Researcher: The target is the beta subunit of glycine–tRNA ligase from Gammaproteobacteria, possibly just one domain of it.

Target sequence: MIFDQRIRAVQAFSELSQASMLADSNKRVANILAKSEVDVADTVDEALLSETAEQNLYANVQQAQTVVQPLLEQADYTQVLQTLASLDEPLTQFFDNVMVNSDDAALKNNRLALLKQVRALFLSVADISELQL

The starting design is a 65-residue minibinder: SFSPDDRFLIWMFVEPLRPLVEALREDGMSEEEIERFTRELARAAAKQVDASEEIVETVMRILSQ

The predicted pose of the binder on its target:
Amino acid sequence: MIFDQRIRAVQAFSELSQASMLADSNKRVANILAKSEVDVADTVDEALLSETAEQNLYANVQQAQTVVQPLLEQADYTQVLQTLASLDEPLTQFFDNVMVNSDDAALKNNRLALLKQVRALFLSVADISELQL
Amino acid sequence: SFSPDDRFLIWMFVEPLRPLVEALREDGMSEEEIERFTRELARAAAKQVDASEEIVETVMRILSQ
Repeated sequence: MIFDQRIRAVQAFSELSQASMLADSNKRVANILAKSEVDVADTVDEALLSETAEQNLYANVQQAQTVVQPLLEQADYTQVLQTLASLDEPLTQFFDNVMVNSDDAALKNNRLALLKQVRALFLSVADISELQL
Repeated sequence: SFSPDDRFLIWMFVEPLRPLVEALREDGMSEEEIERFTRELARAAAKQVDASEEIVETVMRILSQ
């Protein structure tokens, strides 16, 4: 029925738009990391998360890291997508409220390490889910 | 081959479109109509992020499998 097809199309386009925004956020993270010094740490020092937006992003990333791997092993890609999509708002708030290029080198390096964890999470899903490209 | 960012984008497009394709097929839409319709959606989304046509073609190839 044409009416049902229009509803399904609107829902699918909404999900594609969300996917596009998340992919754009991943590219933005990649650009920030590429412009930084090569020695970005793999670990985040929780004591240096001075801004609320940093703390919130970190908490969401840690939760996503523990959830995504089991979902991938179960081939539950719908829940993987929903989990990654939940990072969009914390990441947007981070970009809106946190100066990554702080004059304090310890804060700058820690903020870059947090973004490195975000990027690693996004890329780990891409490497696993679509192997035949 | 595709960069990691392009692979991420391809995956992020494929997964929402899988259930759409299945639903349209259940509603009796022909495979040709399904392909045309979903390709137009993929192109519209790709335009939002300035993604290449090669990405759209890859998404459509995966959905046809």

How does it sit on the target?

Modeller: Every structure and change in binding here comes from prediction, not measurement. The binder's first helix supplies most of the interface. Its Phe8, Trp11 and Met12 cover a hydrophobic patch that includes target Leu22, Tyr77, Leu81 and Phe122, while its Phe13, Pro16 and Leu17 gather around target Leu16. Binder Asp5, Arg7 and Asp27 form salt bridges with target Arg119, Asp127 and Arg8, respectively. The second helix lies against target Ala9, Phe13 and Ser20, and the third reaches target Leu133.

Researcher: The first step combines F13L, A23S and I62G. What happens?

Modeller: Predicted binding is about the same, so the start remains the working design. Binder Leu13 still meets target Leu16, and binder Ser23 hydrogen-bonds to target Arg8. Glycine gives up most of the third helix's contact with target Leu133, which binder Ile10 now touches. Gains and losses may cancel.

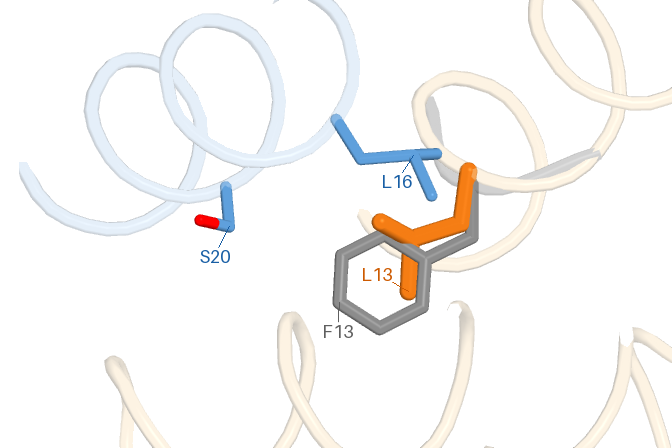
F13L beside target Leu16 and Ser20, with the old side chain gray, the new one orange and target residues blue. Throughout, dashed lines are the polar contacts of just the one model drawn; the text follows the consensus of the predictions, so the two can differ.

Researcher: What about L20F alone?

Modeller: Computed binding hardly moves, and the swap is not kept. On the first helix, the ring retains leucine's contacts with target Arg8 and Ala12 and adds Ala9, but binder Leu24 leaves target Gln5. The extra bulk seems to bring no net benefit.

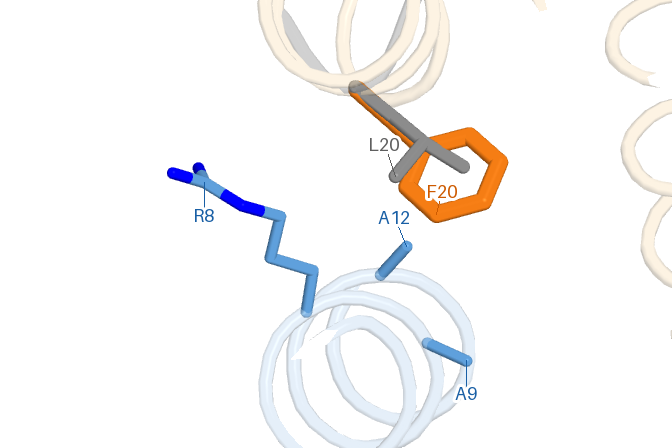
L20F with target Arg8, Ala9 and Ala12.

Researcher: And L17D, A23L and Q48I together?

Modeller: That variant is predicted to bind far more weakly. It has no reliable pose, so only the old contacts offer clues. Binder Leu17 rests on target Leu16, where burying a charged aspartate could be costly, though the other swaps may contribute.

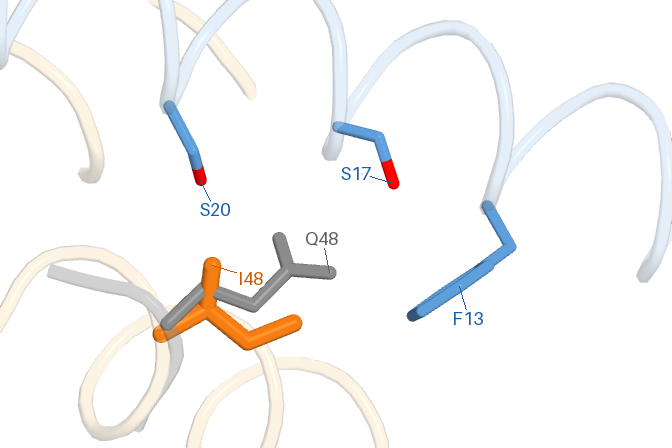
Q48I laid onto the earlier design's pose, with target Phe13, Ser17 and Ser20.

Researcher: How do D5Y and D27N fare?

Modeller: Computed binding goes down sharply, again without a dependable pose. The original aspartates pair with target Arg119 and Arg8 from opposite ends of the first helix. Neutral replacements cannot form those salt bridges, which may explain the drop.

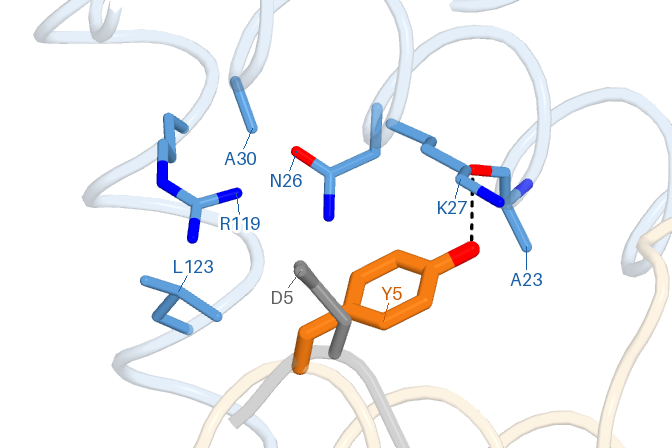
D5Y among target Ala23, Asn26, Lys27, Ala30, Arg119 and Leu123.

Researcher: What does W11F do?

Modeller: It is predicted to bind more tightly and becomes the working design. The smaller ring keeps target Tyr77, Val80 and Val125, exchanging Leu81 and Ser129 for Ile128. Binder Arg7 gains a hydrogen bond to the backbone of target Ala126, and binder Phe8 trades target Leu84 for Val125. Phenylalanine may let the helix settle better against the target's C-terminal stretch.

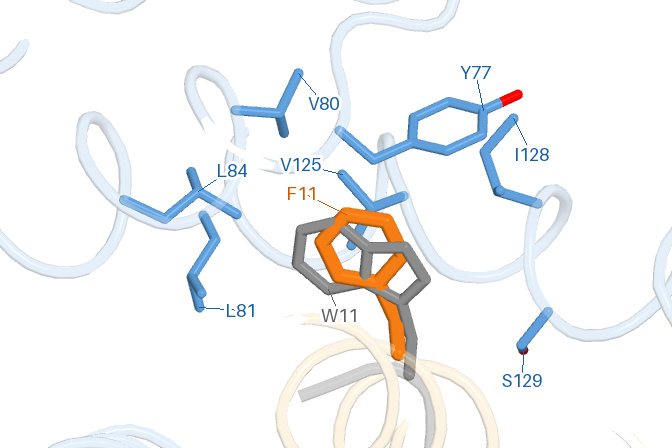
W11F with nearby target residues, including Tyr77, Val80, Val125 and Ile128.

Researcher: From there, what comes of R18L, L20I and R61Y?

Modeller: Predicted binding is weaker. The binder's arginines only graze target Gln132 and Leu133, and their replacements find no lasting contact. Binder Ile20 keeps target Ala12 but meets Gln11 instead of Arg8, while binder Arg7 and Ile10 lose target Ser129. No single swap can be blamed.

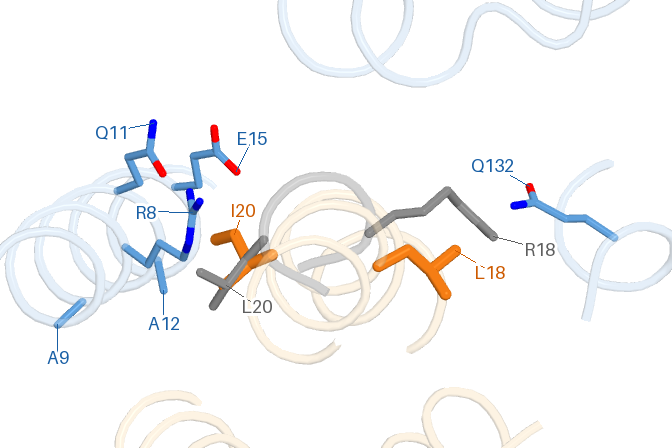
L20I and R18L with target Arg8, Ala9, Gln11, Ala12, Glu15 and Gln132.

Researcher: And F37Y with A44I, on the second helix?

Modeller: Computed binding is essentially unchanged, so neither is carried forward. Although both side chains grow, binder Tyr37 only brushes target Ala9, and binder Ile44 only brushes target Phe13. Their predecessors sit more firmly against those residues, so added size need not mean added packing.

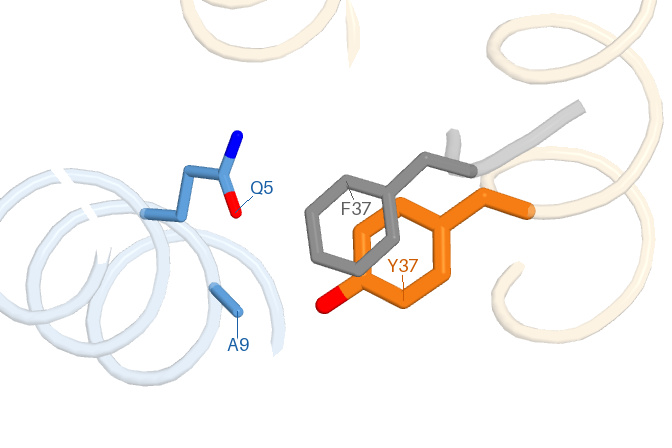
F37Y near target Gln5 and Ala9.

Researcher: The next step pairs E15Q with V49I. How does it compare?

Modeller: Computed binding goes up, and both swaps join the working design. Binder Gln15 lies on target Tyr77, as the glutamate does. On the second helix, Ile49 keeps valine's contact with target Ser20 and extends to Asp24. The longer reach may help, as may removing a charge beside an aromatic ring, but this step cannot separate them.

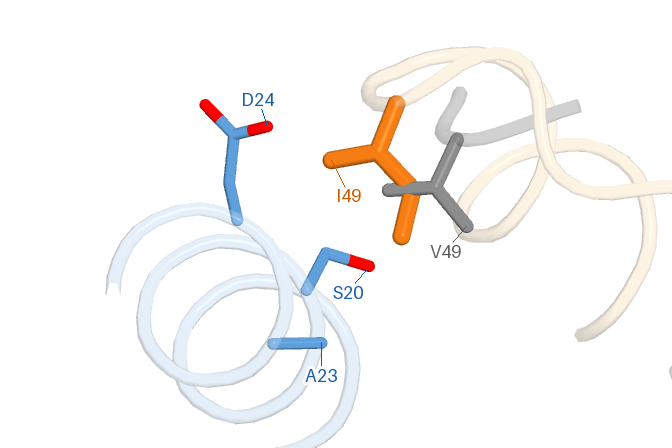
V49I with target Ser20, Ala23 and Asp24.

Researcher: What about L9W, A44F and Q48N?

Modeller: The set is computed to be strongly unfavorable. Binder Trp9 and Phe44 reach only the existing partners, target Ala23 and Phe13. The shorter Asn48 loses glutamine's hydrogen bond to target Ser17, and the backbone hydrogen bond between binder Ala45 and target Ser20 also goes. The large rings may hold the helices away from the surface.

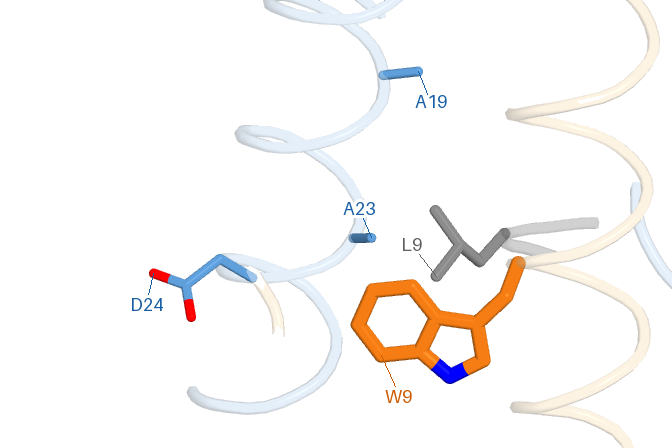
L9W beside target Ala19, Ala23 and Asp24.

Researcher: And D5L, A23E and A46S?

Modeller: This is expected to be a much weaker binder. Its Leu5 touches target Asn26 and Lys27 but cannot reproduce aspartate's hydrogen bond to Asn26 or salt bridge to Arg119. Binder Glu23 gains a salt bridge with target Arg8, apparently too little to compensate. Binder position 46 has no stable contact either way.

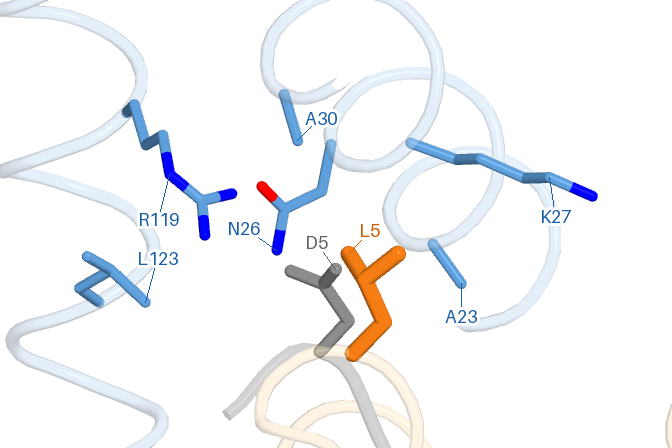
D5L with surrounding target residues, including Asn26, Lys27 and Arg119.

Researcher: How does D5Q do alongside A44Y?

Modeller: Predicted binding is far weaker. Binder Gln5 rests against target Ala30, without the links to Asn26 and Arg119. Binder Tyr44 stays on target Phe13, but binder Gln48 loses its hydrogen bond to target Ser17. Polarity without charge may be insufficient at position 5, although the bulky tyrosine could also be responsible.

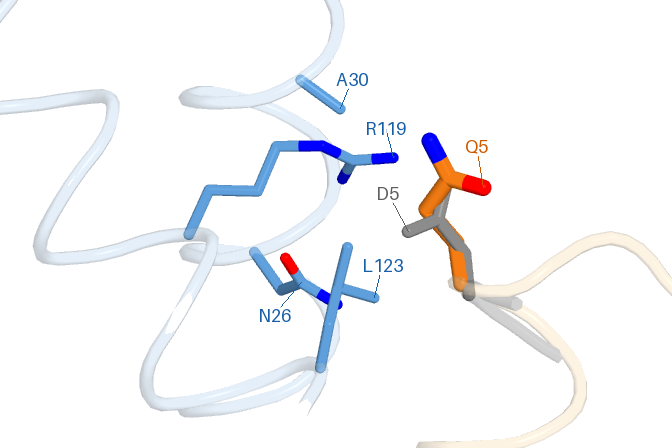
D5Q with target Asn26, Ala30, Arg119 and Leu123.

Researcher: What follows from Q15A and Q65H?

Modeller: Computed binding goes down. Binder Ala15 still touches target Tyr77, with less side chain to offer, and the binder's terminal His65 loses a faint contact with target Gln132 and Leu133. The hydrogen bond from binder Gln48 to target Ser17 disappears too. These losses may outweigh new packing around target Leu131.

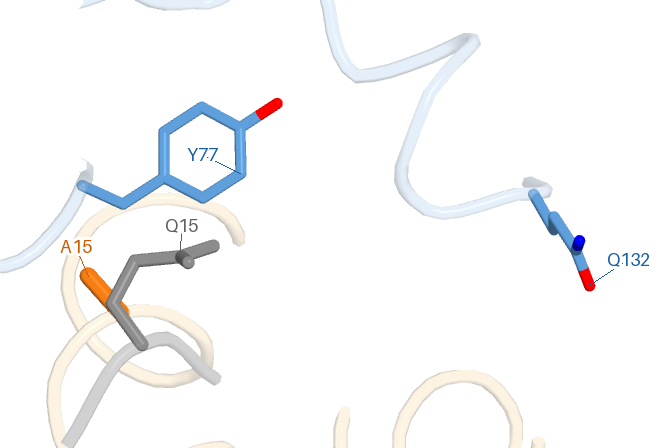
Q15A near target Tyr77 and Gln132.

Researcher: And F11R, R18L and Q48D?

Modeller: The variant is predicted to bind more weakly. Binder Arg11 keeps target Tyr77, forms a salt bridge with Glu130 and hydrogen-bonds to the backbone of Asp127, but gives up Val125 and Ser129. Binder Asp48 loses target Ser17, and position 18 has no steady partner before or after. The new polar links seemingly fail to repay what is lost.

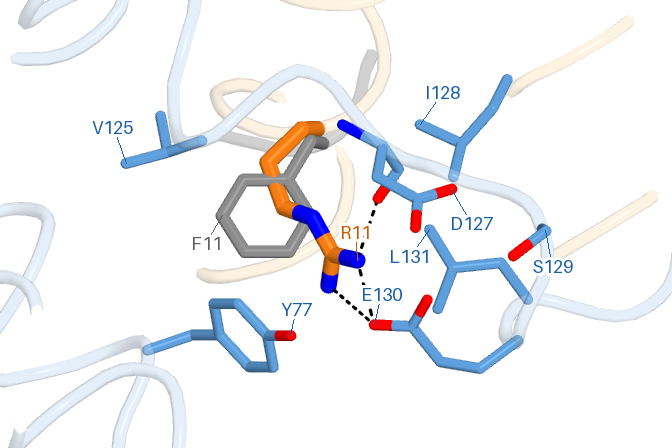
F11R among target residues including Tyr77, Val125, Asp127 and Glu130.

Researcher: What does I49L do by itself?

Modeller: Computed binding goes down steeply. Leucine keeps target Ser20 but contacts Ala23 instead of Asp24, while binder Phe8 and Leu9 both lose target Ala23. Leucine is the same size as isoleucine but branches farther from the backbone, so its shape may intrude on the first helix's packing.

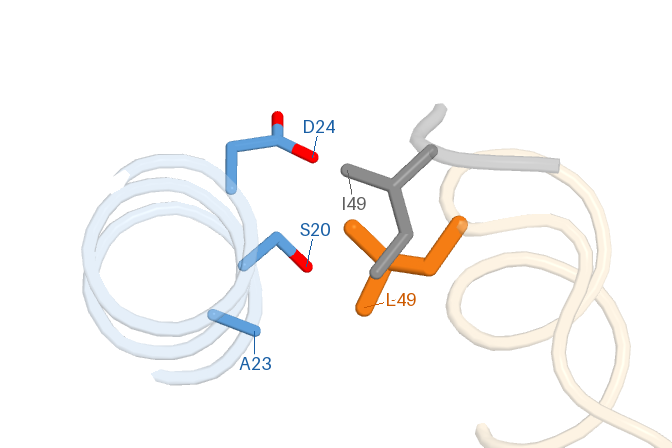
I49L with target Ser20, Ala23 and Asp24.

Researcher: How about F37L, A44E and K47E?

Modeller: Together they are computed to be favorable, and all three enter the working design. The local contacts do not explain why: binder Leu37 only skims target Ala9, binder Glu44 keeps target Phe13, and position 47 remains without a stable partner. Elsewhere, binder Phe2, Arg7 and Ile10 gain contact with target Leu133, so the effect may be indirect.

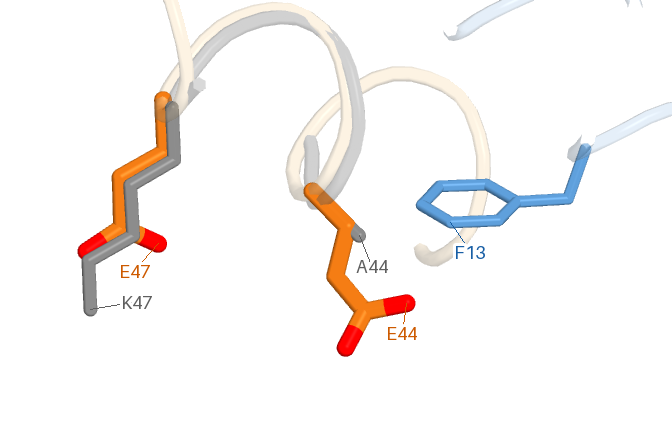
A44E and K47E with target Phe13.

Researcher: What happens with R7M, R18M and Q48F?

Modeller: A much weaker binder is expected. Its Met7 preserves the contact with target Leu133. However, in the working design binder Arg18 now has a salt bridge to target Glu130, and binder Gln48 hydrogen-bonds to target Ser17. Their hydrophobic replacements hold on to nothing, a plausible source of the loss.

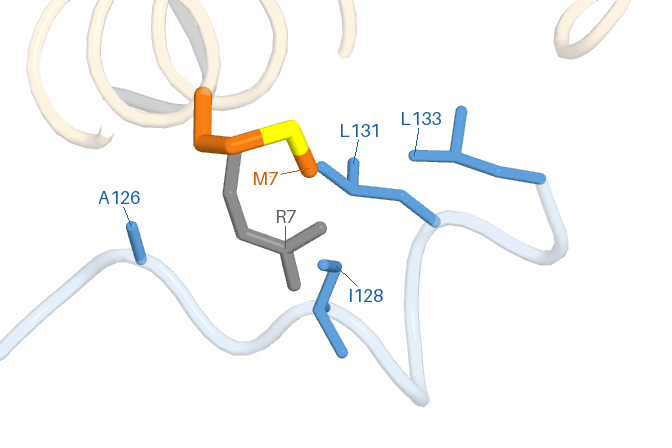
R7M beside target Ala126, Ile128, Leu131 and Leu133.

Researcher: And F13H with L41V?

Modeller: Predicted binding is much weaker. Binder His13 keeps target Leu16 but loses Ala19, and binder Val41 keeps target Phe13 but loses Ala9. Binder Phe8 and Met12 also leave target Leu84. A more polar ring and a shorter side chain probably loosen the hydrophobic packing, though their shares are unknown.

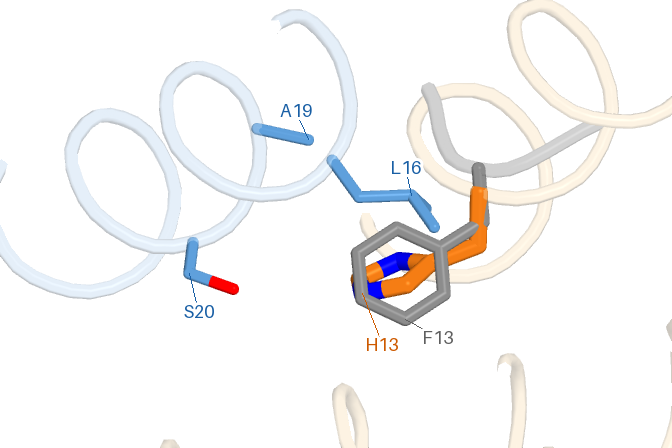
F13H with target Leu16, Ala19 and Ser20.

Researcher: How do R7N, P16I and D27I compare?

Modeller: This variant is predicted to bind more tightly and becomes the working design. Binder Ile16 keeps proline's contacts with target Glu15, Leu16 and Leu81 and adds Ala12. Binder Ile27 adds target Gln5 to an existing contact with Met1, while binder Asn7 meets target Ile128 instead of Leu133. Wider packing may help, and removing proline may regularize the helix. Binder Asp5 loses its hydrogen bond to target Asn26, suggesting that bond is dispensable.

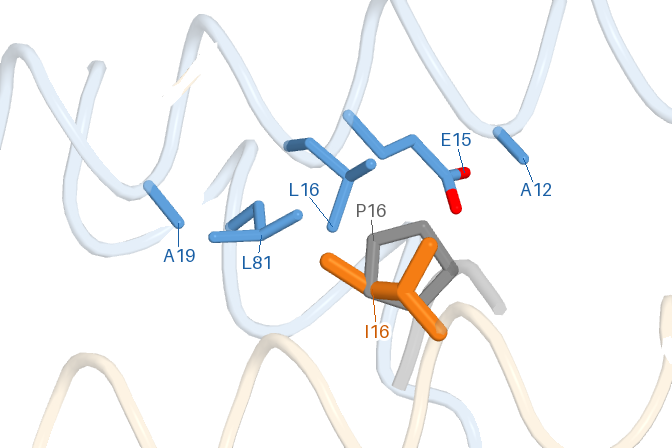
P16I among target Ala12, Glu15, Leu16, Ala19 and Leu81.

Researcher: What about I16M and L41F?

Modeller: The pair is computed to be highly unfavorable, and no trustworthy pose emerges. Flexible methionine may fit isoleucine's site around target Leu16 poorly, or a ring replacing binder Leu41 may crowd target Phe13. Without new contacts, both ideas remain guesses.

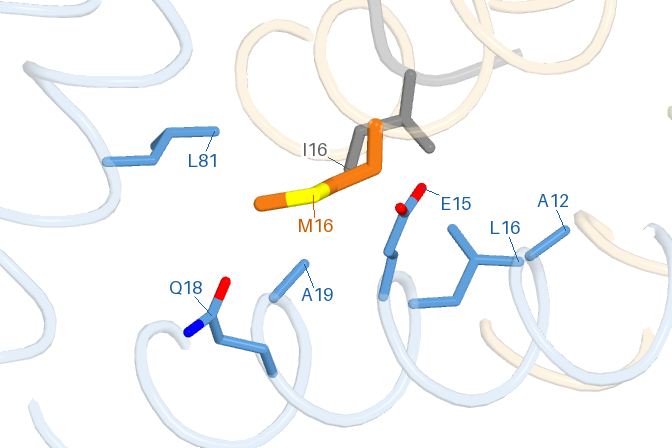
I16M with target Ala12, Glu15, Leu16, Gln18, Ala19 and Leu81.

Researcher: Which design comes out best overall?

Modeller: The one carrying W11F, E15Q, V49I, F37L, A44E, K47E, R7N, P16I and D27I. It is predicted to bind far more tightly than the start, with a confidently modelled interface.

Final sequence: SFSPDDNFLIFMFVQILRPLVEALREIGMSEEEIERLTRELAREAAEQIDASEEIVETVMRILSQ

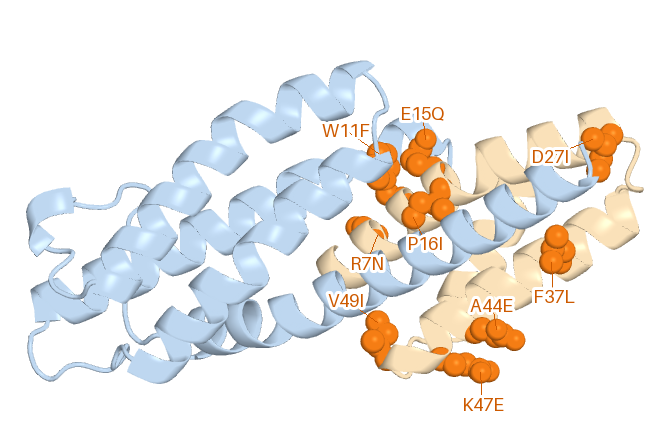
The final complex, with the target pale blue, the binder pale orange and side chains that differ from the start as orange spheres.

Researcher: So what does this target want from a binder?

Modeller: The predictions favor a hydrophobic face along the first helix. Binder Phe8, Phe11 and Met12 cover the patch around target Tyr77, Leu81 and Val125, while binder Phe13, Ile16 and Leu17 surround target Leu16. On the second helix, Leu41 meets target Phe13, and Ile49 spans target Ser20 and Asp24. Single swaps give the clearest lessons, both about fit: phenylalanine is favored over tryptophan at binder position 11, and isoleucine strongly over leucine at 49.

They also favor keeping binder Asp5 for its salt bridge to target Arg119, and binder Gln48 for its hydrogen bond to target Ser17. Every step replacing either weakens predicted binding, although other swaps always come along. With the same caution, the predictions argue against polar side chains at binder positions 13 and 17, resizing Leu41, making Arg18 hydrophobic, and putting large rings at 9 or 44.